# Side-chain swaps in a minibinder for a Pseudomonas copper chaperone

The target is a copper chaperone from Pseudomonas, or possibly one domain of it.

Target sequence: MHVIKVIGMSCAHCVSAIEAAVLKVDNRARVEVDLQAGEVRIDSAEVAAPFRAAIEQAGYTVGD

The starting binder is a helical, 81-residue minibinder: SSEELIRALREAGVEDPEEVARVVLEFIRENASKYDSVADLYLAAVEVHDRYLRENGIELSSEESIAAYGAMRNMVREAMQ

Folding the sequences together gives this model.
């Protein structure tokens, strides 16, 4: 389970782009987006680094 | 599943949630072999859904859209298995 802070995630368009970025890393990942907290929760066997990188490549700033 | 999408749209107050889900599901089924990745088909399905709603004057909140997108993710994953 990975919890990734994503800065500027404020609308549904952002959510679909971020979910697509996650699915490019692991197409079997379970993804939950919490707009209120600005968090993306990922259940995957992959480590967090490629998910963080993919979200950044989609144009979003990843927090700590 | 299309049932998950129907439920999400019904809870959002969409008048004909089964018709919207049918449009999305039909797109997914007809195009599953044309896409290499779950992510690409997912984004295409989201665009079909959002365009249909926009053309019919239907607007969802961000939270309602997130629920619909999750359903579409599951539909796409299932179709590409």
């Amino acid at each position: 389970m990975h919890v990734i802070k994503v800065i500027g995630m404020s609308c549904a368009h952002c959510v679909s782009a971020i979910e697509a970025a996650v699915l490019k890393v692991d197409n079997r990942a379970r993804v939950e987006v919490d707009l209120q907290a600005g968090e993306v929760r990922i259940d995957s066997a992959e480590v967090a680094a490629p998910f963080r990188a993919a979200i950044e490549q989609a144009g979003y700033t990843v927090g700590d | 599943s299309s049932e998950e999408l129907i439920r999400a749209l019904r809870e959002a107050g969409v008048e004909d949630p089964e018709e919207v889900a049918r449009v999305v599901l039909e797109f997914i089924r007809e195009n599953a072999s044309k896409y290499d990745s779950v992510a690409d088909l997912y984004l295409a399905a989201v665009e079909v859904h959002d365009r249909y709603l926009r053309e019919n004057g239907i607007e969802l909140s961000s939270e309602e859209s997130i629920a619909a997108y999750g359903a579409m993710r599951n539909m796409v994953r299932e179709a590409m298995q």

The site centres on a target helix running from Ala12 to Lys24, flanked by loops and strand residues. All structures and effects on binding described here are computed, not measured. Every swap is made in the binder and judged against the best design so far.

## Trial 1: tyrosine 42 to glutamate, serine 62 to aspartate, arginine 77 to histidine

These swaps make binding far less likely, by the model. Originally, Tyr42 lies along the target helix and hydrogen-bonds to its Glu19, Ser62 grazes the site, and Arg77 hydrogen-bonds to the target backbone at Asn27 and Ala29. No reliable pose remains. Glutamate may repel Glu19, but no swap is isolated.

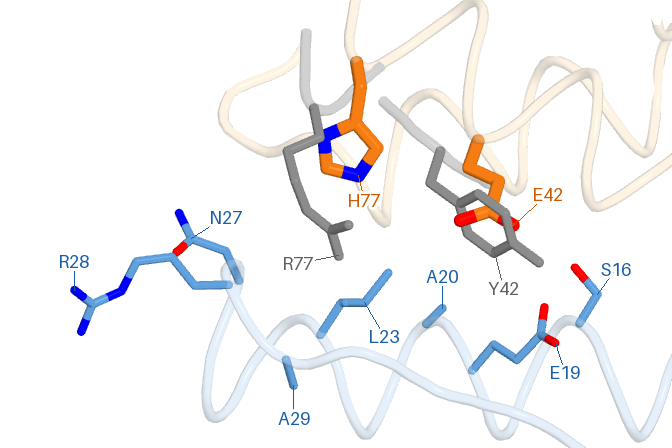
Tyrosine 42 to glutamate and arginine 77 to histidine by target Glu19 and Asn27, with old side chains gray, new ones orange and target residues blue. The close-ups each come from a single predicted structure, whose polar contacts are dashed; the description keeps to bonds found in a majority of the models.

## Trial 2: leucine 43 to methionine, isoleucine 66 to glutamate, arginine 77 to histidine

The model rates this trio far less likely to bind and cannot place it confidently. Leu43 ordinarily rests against target Ser16 and Ala20, and Ile66 against target Val15 and Leu35. A charge on that greasy pair could be costly, as could losing Arg77's hydrogen bonds.

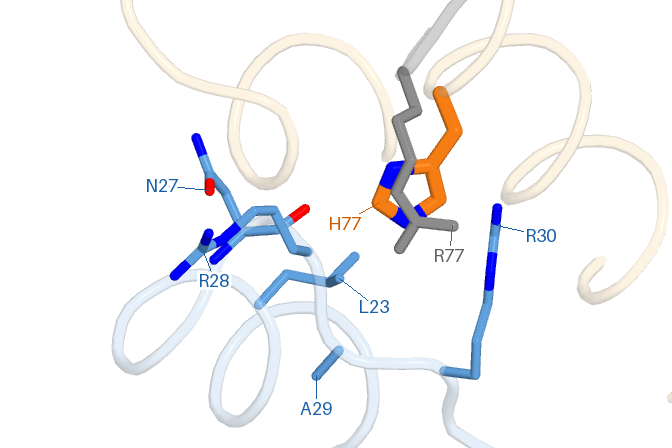
Arginine 77 to histidine near target Asn27, Arg28 and Ala29.

## Trial 3: tyrosine 69 to leucine

With leucine, predicted binding is about as likely as before, and the starting design stays. Leu69 keeps the ring's contacts with target Ala12 and Ser16 and adds Val15, while binder Val46 leaves Ser16. The ring seems dispensable.

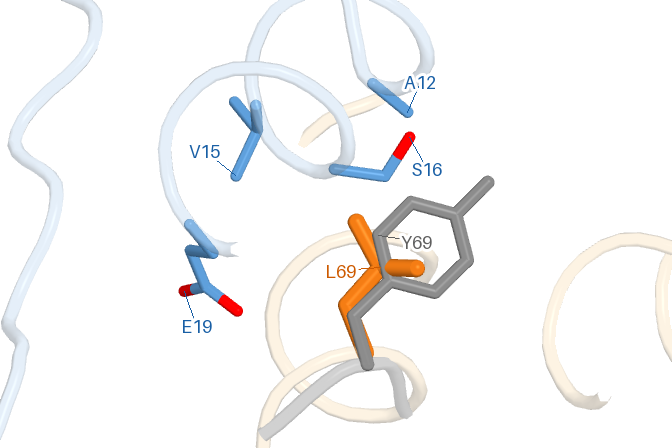
Tyrosine 69 to leucine beside target Ala12, Val15 and Ser16.

## Trial 4: alanine 39 to leucine

This single swap leaves the design far less likely to bind in the model, with no dependable pose. Ala39 nestles among target Ala20, Leu23 and Lys24, where there is probably room for little more than its methyl group.

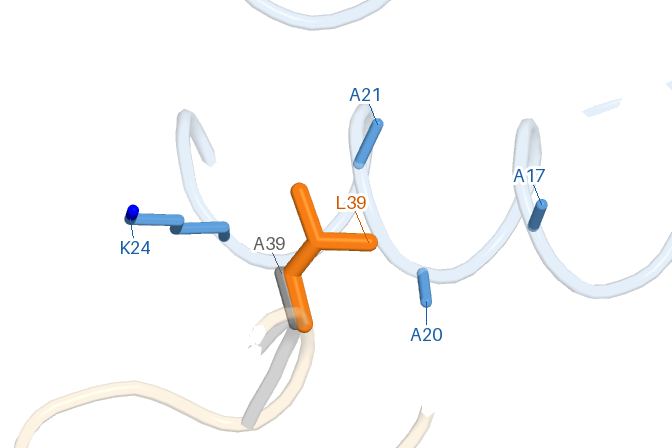
Alanine 39 to leucine near target Ala20 and Lys24, with the old binder overlaid on the new pose.

## Trial 5: alanine 39 to tyrosine, arginine 73 to lysine

The modelled chance of binding falls steeply with this pair, and the pose is uncertain. Lysine keeps the charge of Arg73, which forms a salt bridge with target Glu19 and touches Leu23. Given trial 4, crowding at position 39 is the likelier cause.

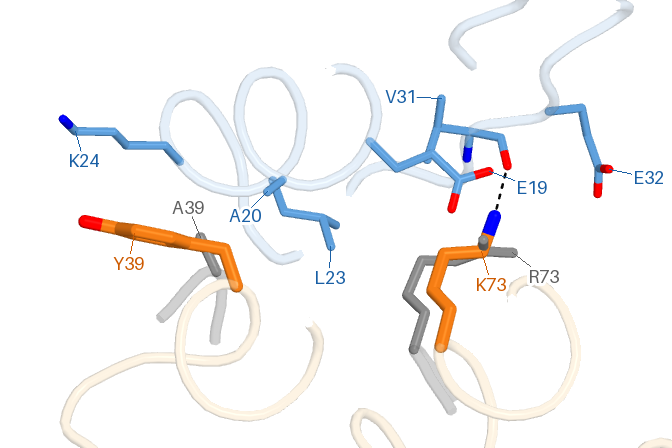
Alanine 39 to tyrosine and arginine 73 to lysine around target Glu19 and Leu23.

## Trial 6: leucine 43 to lysine, arginine 77 to phenylalanine

Together these are predicted to make binding far less likely, and no trustworthy pose emerges. Lysine brings charge to Leu43's contact with target Ala20, and phenylalanine cannot supply Arg77's hydrogen bonds. Either could be responsible.

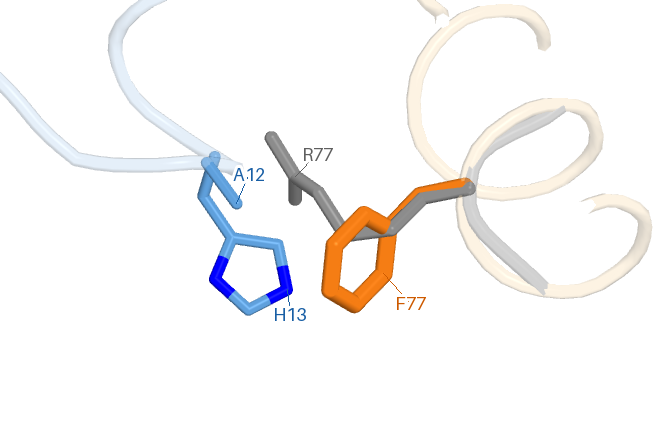
Arginine 77 to phenylalanine near target Ala12 and His13, with the old binder overlaid on the new pose.

## Trial 7: arginine 73 to isoleucine

Isoleucine makes the design more likely to bind, by the model, and is carried forward. The salt bridge disappears, but Ile73 packs against target Glu19 and Leu23. Nonpolar contact may be worth more here than an ion pair, which must shed water to form.

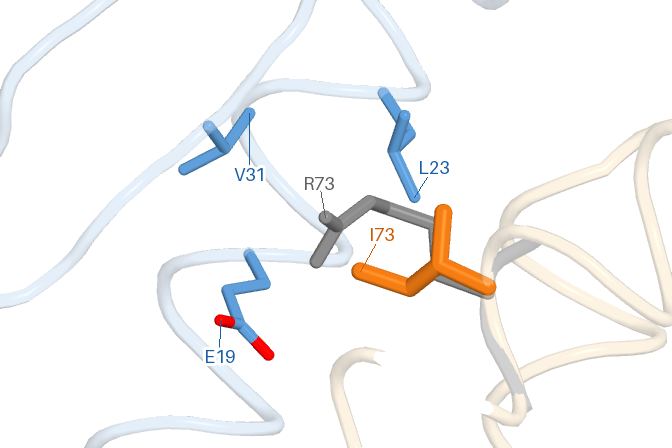
Arginine 73 to isoleucine beside target Glu19, Leu23 and Val31.

## Trial 8: arginine 77 to tyrosine

The model finds the tyrosine version less likely to bind. Tyr77 still touches target Arg28, and binder Val38 gains contact with target Leu23, but the hydrogen bonds to the Asn27 and Ala29 backbone vanish. That target loop appears to need a polar partner of suitable shape.

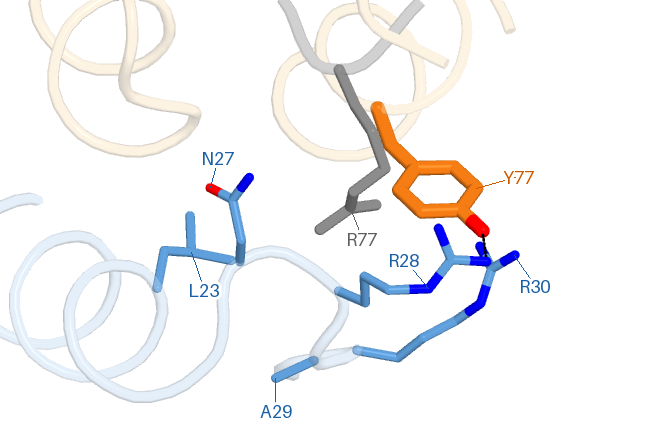
Arginine 77 to tyrosine at target Asn27, Arg28 and Ala29.

## Trial 9: alanine 39 to valine, valine 46 to glutamate

Binding becomes far less likely in the prediction, which settles on no clear pose. Even valine may overfill Ala39's space, though glutamate also replaces Val46's contact with target Ser16 by a charged group.

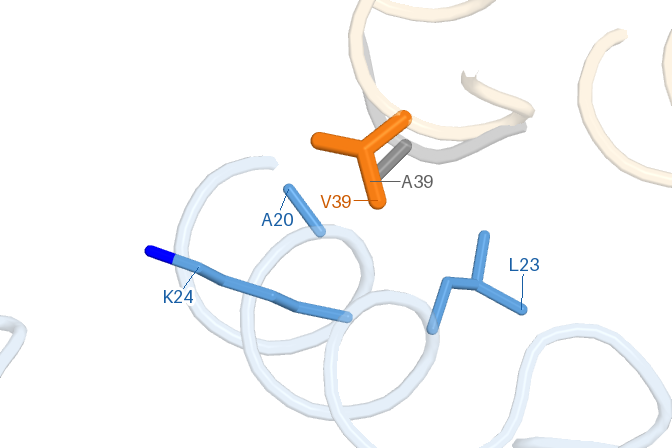
Alanine 39 to valine among target Ala20, Leu23 and Lys24.

## Trial 10: tyrosine 42 to alanine, leucine 43 to methionine, tyrosine 69 to lysine

By the model, this combination is far less likely to bind, and its placement is unreliable. All three original residues touch target Ser16. Losing Tyr42's broad packing and its hydrogen bond to target Glu19 is a plausible but unproven cause.

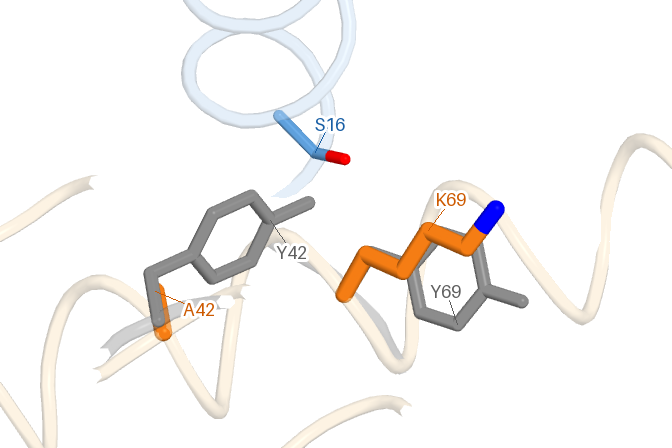
Tyrosine 69 to lysine and tyrosine 42 to alanine near target Ser16, with the old binder overlaid on the new pose.

## Trial 11: alanine 32 to valine

Valine leaves the predicted likelihood of binding essentially unchanged and is not kept. Position 32, in the binder's second helix, makes no consistent target contact with either side chain.

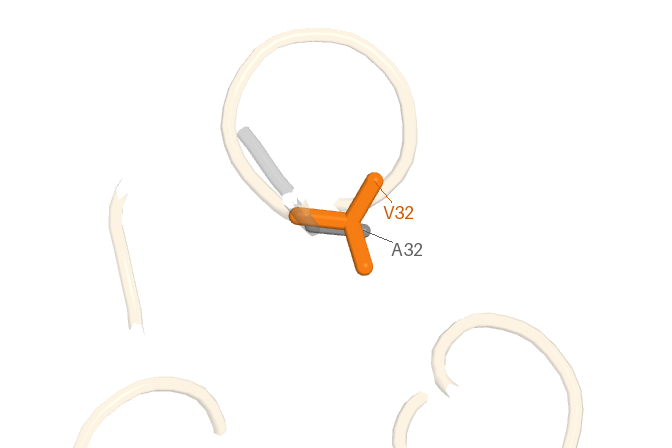
Alanine 32 to valine, with no target residue close enough to draw.

## Trial 12: serine 62 to valine, isoleucine 73 to phenylalanine

This pair is computed to be far less likely to bind. Val62 packs against target Cys11, which serine only brushes. Phe73 adds target Val31 to Glu19 and Leu23, and binder Val38 also meets Leu23. These added contacts do not explain the drop.

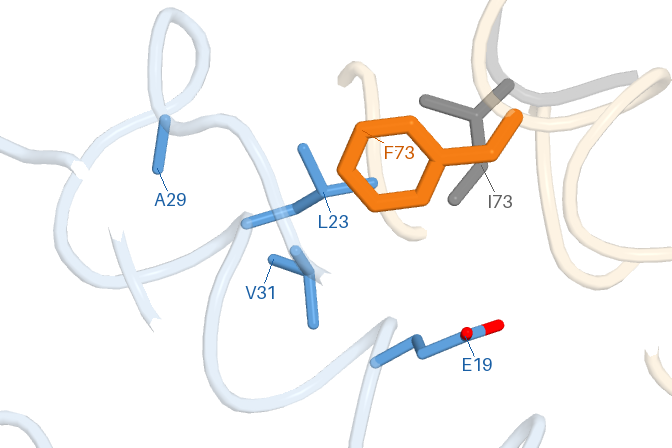
Isoleucine 73 to phenylalanine beside target Glu19, Leu23 and Val31.

## Trial 13: tyrosine 69 to phenylalanine, isoleucine 73 to arginine

The two swaps lower the modelled likelihood of binding. Phe69 retains target Ala12 and Ser16, while Arg73 regains its salt bridge and hydrogen-bonds to the backbone of target Val31. Binder Val46 and Arg77 lose their packing against target Ser16 and Arg28, respectively. Trial 7 suggests arginine is the liability.

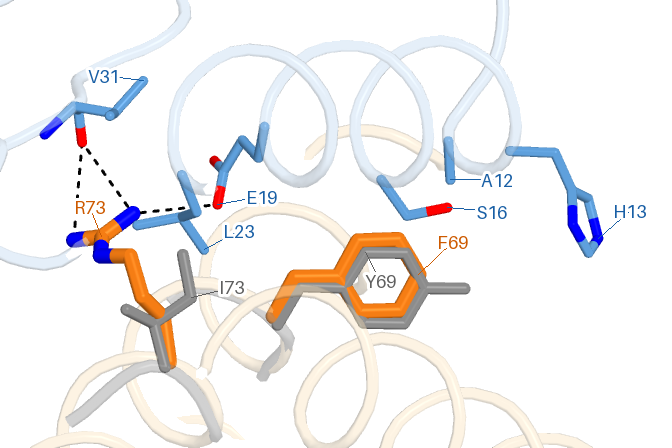
Isoleucine 73 to arginine and tyrosine 69 to phenylalanine near target Ser16, Glu19 and Val31.

## Trial 14: aspartate 50 to glutamate, tyrosine 69 to lysine, glutamine 81 to threonine

The model sees binding as about equally likely, so none of these is kept. Lys69 holds the contact with target Ser16 and trades packing against Ala12 for a hydrogen bond to its backbone. Glu50 newly skims target His13, and position 81 stays off the interface.

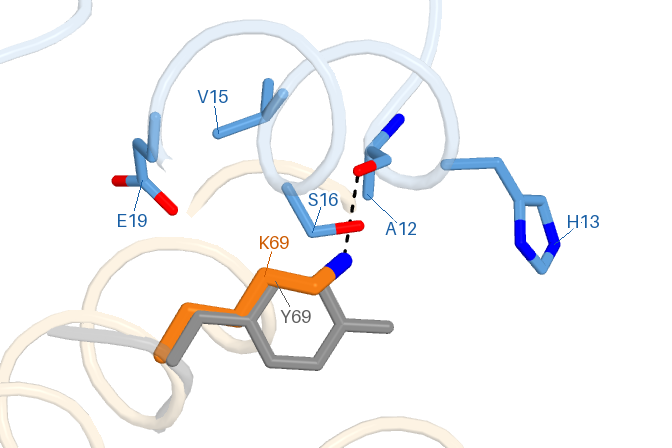
Tyrosine 69 to lysine beside target Ala12 and Ser16.

## Trial 15: isoleucine 73 to methionine, arginine 77 to glutamine

This version is more likely to bind, by the model, and becomes the best design so far. Met73 keeps target Glu19 and Leu23 and reaches Val31, perhaps fitting more easily than a rigid ring. Gln77 gives up target Arg28 but preserves the backbone hydrogen bonds, suggesting that they need no charge. Binder Val38 gains target Leu23, while binder Val46 loses target Ser16. Neither swap can take sole credit.

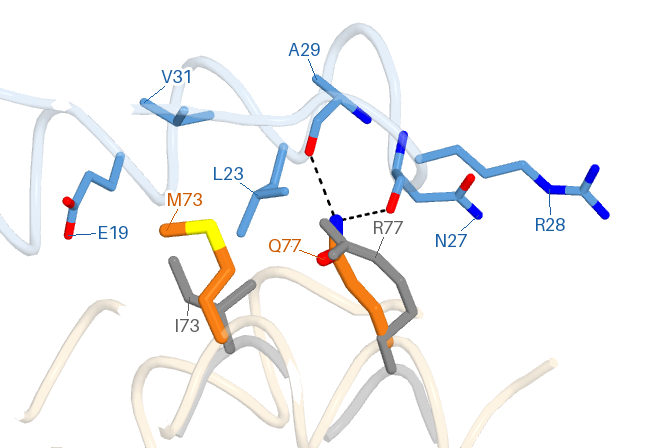
Arginine 77 to glutamine and isoleucine 73 to methionine near target Leu23, Asn27, Ala29 and Val31.

## Trial 16: serine 62 to methionine, tyrosine 69 to methionine

The predicted chance of binding holds about level, and both methionines are dropped. Met62 turns glancing contacts into packing against target Ser10, Cys11 and Leu35. Met69 keeps target Ser16 and exchanges Ala12 for Val15. Extra contact at this end brings no evident benefit.

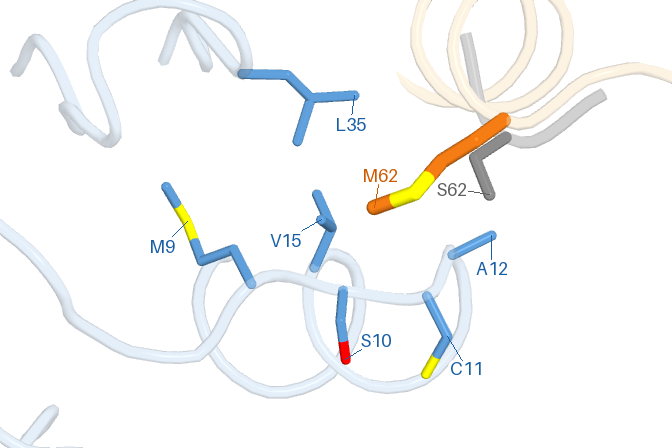
Serine 62 to methionine beside target Ser10, Cys11 and Leu35.

## Trial 17: glutamate 11 to arginine, alanine 32 to valine, asparagine 74 to arginine

With these swaps the model judges binding more likely, and all three are carried forward. Unlike asparagine, Arg74 packs against target Arg30, although this brings like charges close. Positions 11 and 32 have no consistent target contact before or after, and Val32 alone is neutral in trial 11. The contacts leave the gain unexplained.

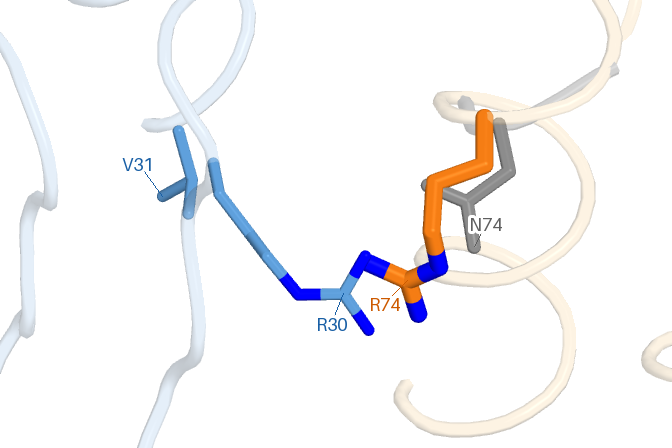
Asparagine 74 to arginine beside target Arg30 and Val31.

## Trial 18: isoleucine 66 to glutamine, methionine 73 to tyrosine

The resulting design is predicted to be far less likely to bind and has no convincing pose. Glutamine puts a polar group where Ile66 meets target Val15 and Leu35, and tyrosine may fit poorly in Met73's place by target Leu23 and Val31. Their effects cannot be separated.

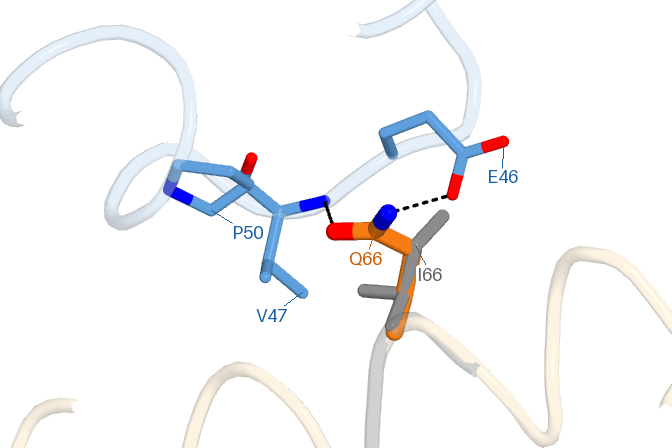
Isoleucine 66 to glutamine near target Glu46, Val47 and Pro50, with the old binder overlaid on the new pose.

## What this target wants from a binder

The best design overall comes from trial 17 and is far more likely to bind than the start, by the model. It carries Arg11, Val32, Met73, Arg74 and Gln77.

Final sequence: SSEELIRALRRAGVEDPEEVARVVLEFIRENVSKYDSVADLYLAAVEVHDRYLRENGIELSSEESIAAYGAMMRMVQEAMQ

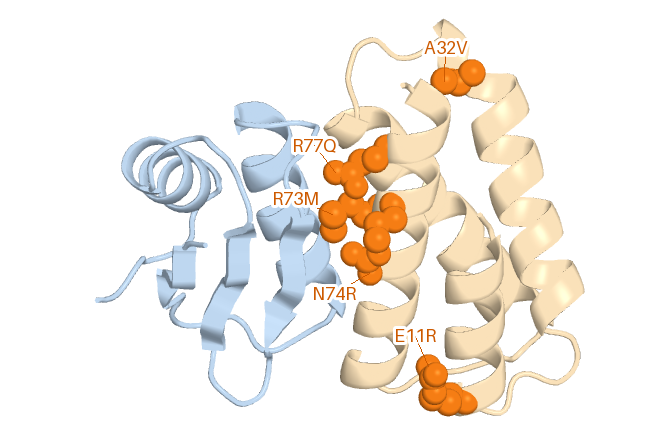
The final complex, with the target pale blue, the binder pale orange and changed side chains as orange spheres.

The binder's third and fourth helices carry a confidently modelled interface. On the third, the predictions favor tiny Ala39, with Val38, Tyr42 and Leu43 covering the target helix and Tyr42 hydrogen-bonding to target Glu19. On the fourth, they favor nonpolar Ile66, methionine or isoleucine at 73, and glutamine or arginine at 77 to hydrogen-bond to the target loop's backbone. Position 69 tolerates varied side chains. Support for Tyr42, Leu43, Ile66 and Arg74 comes only from combined swaps.

The predictions disfavor bulk at 39, arginine at 73 and tyrosine at 77. Less certainly, they also argue against aromatic rings at 73, polar groups at 66 and removing the ring at 42.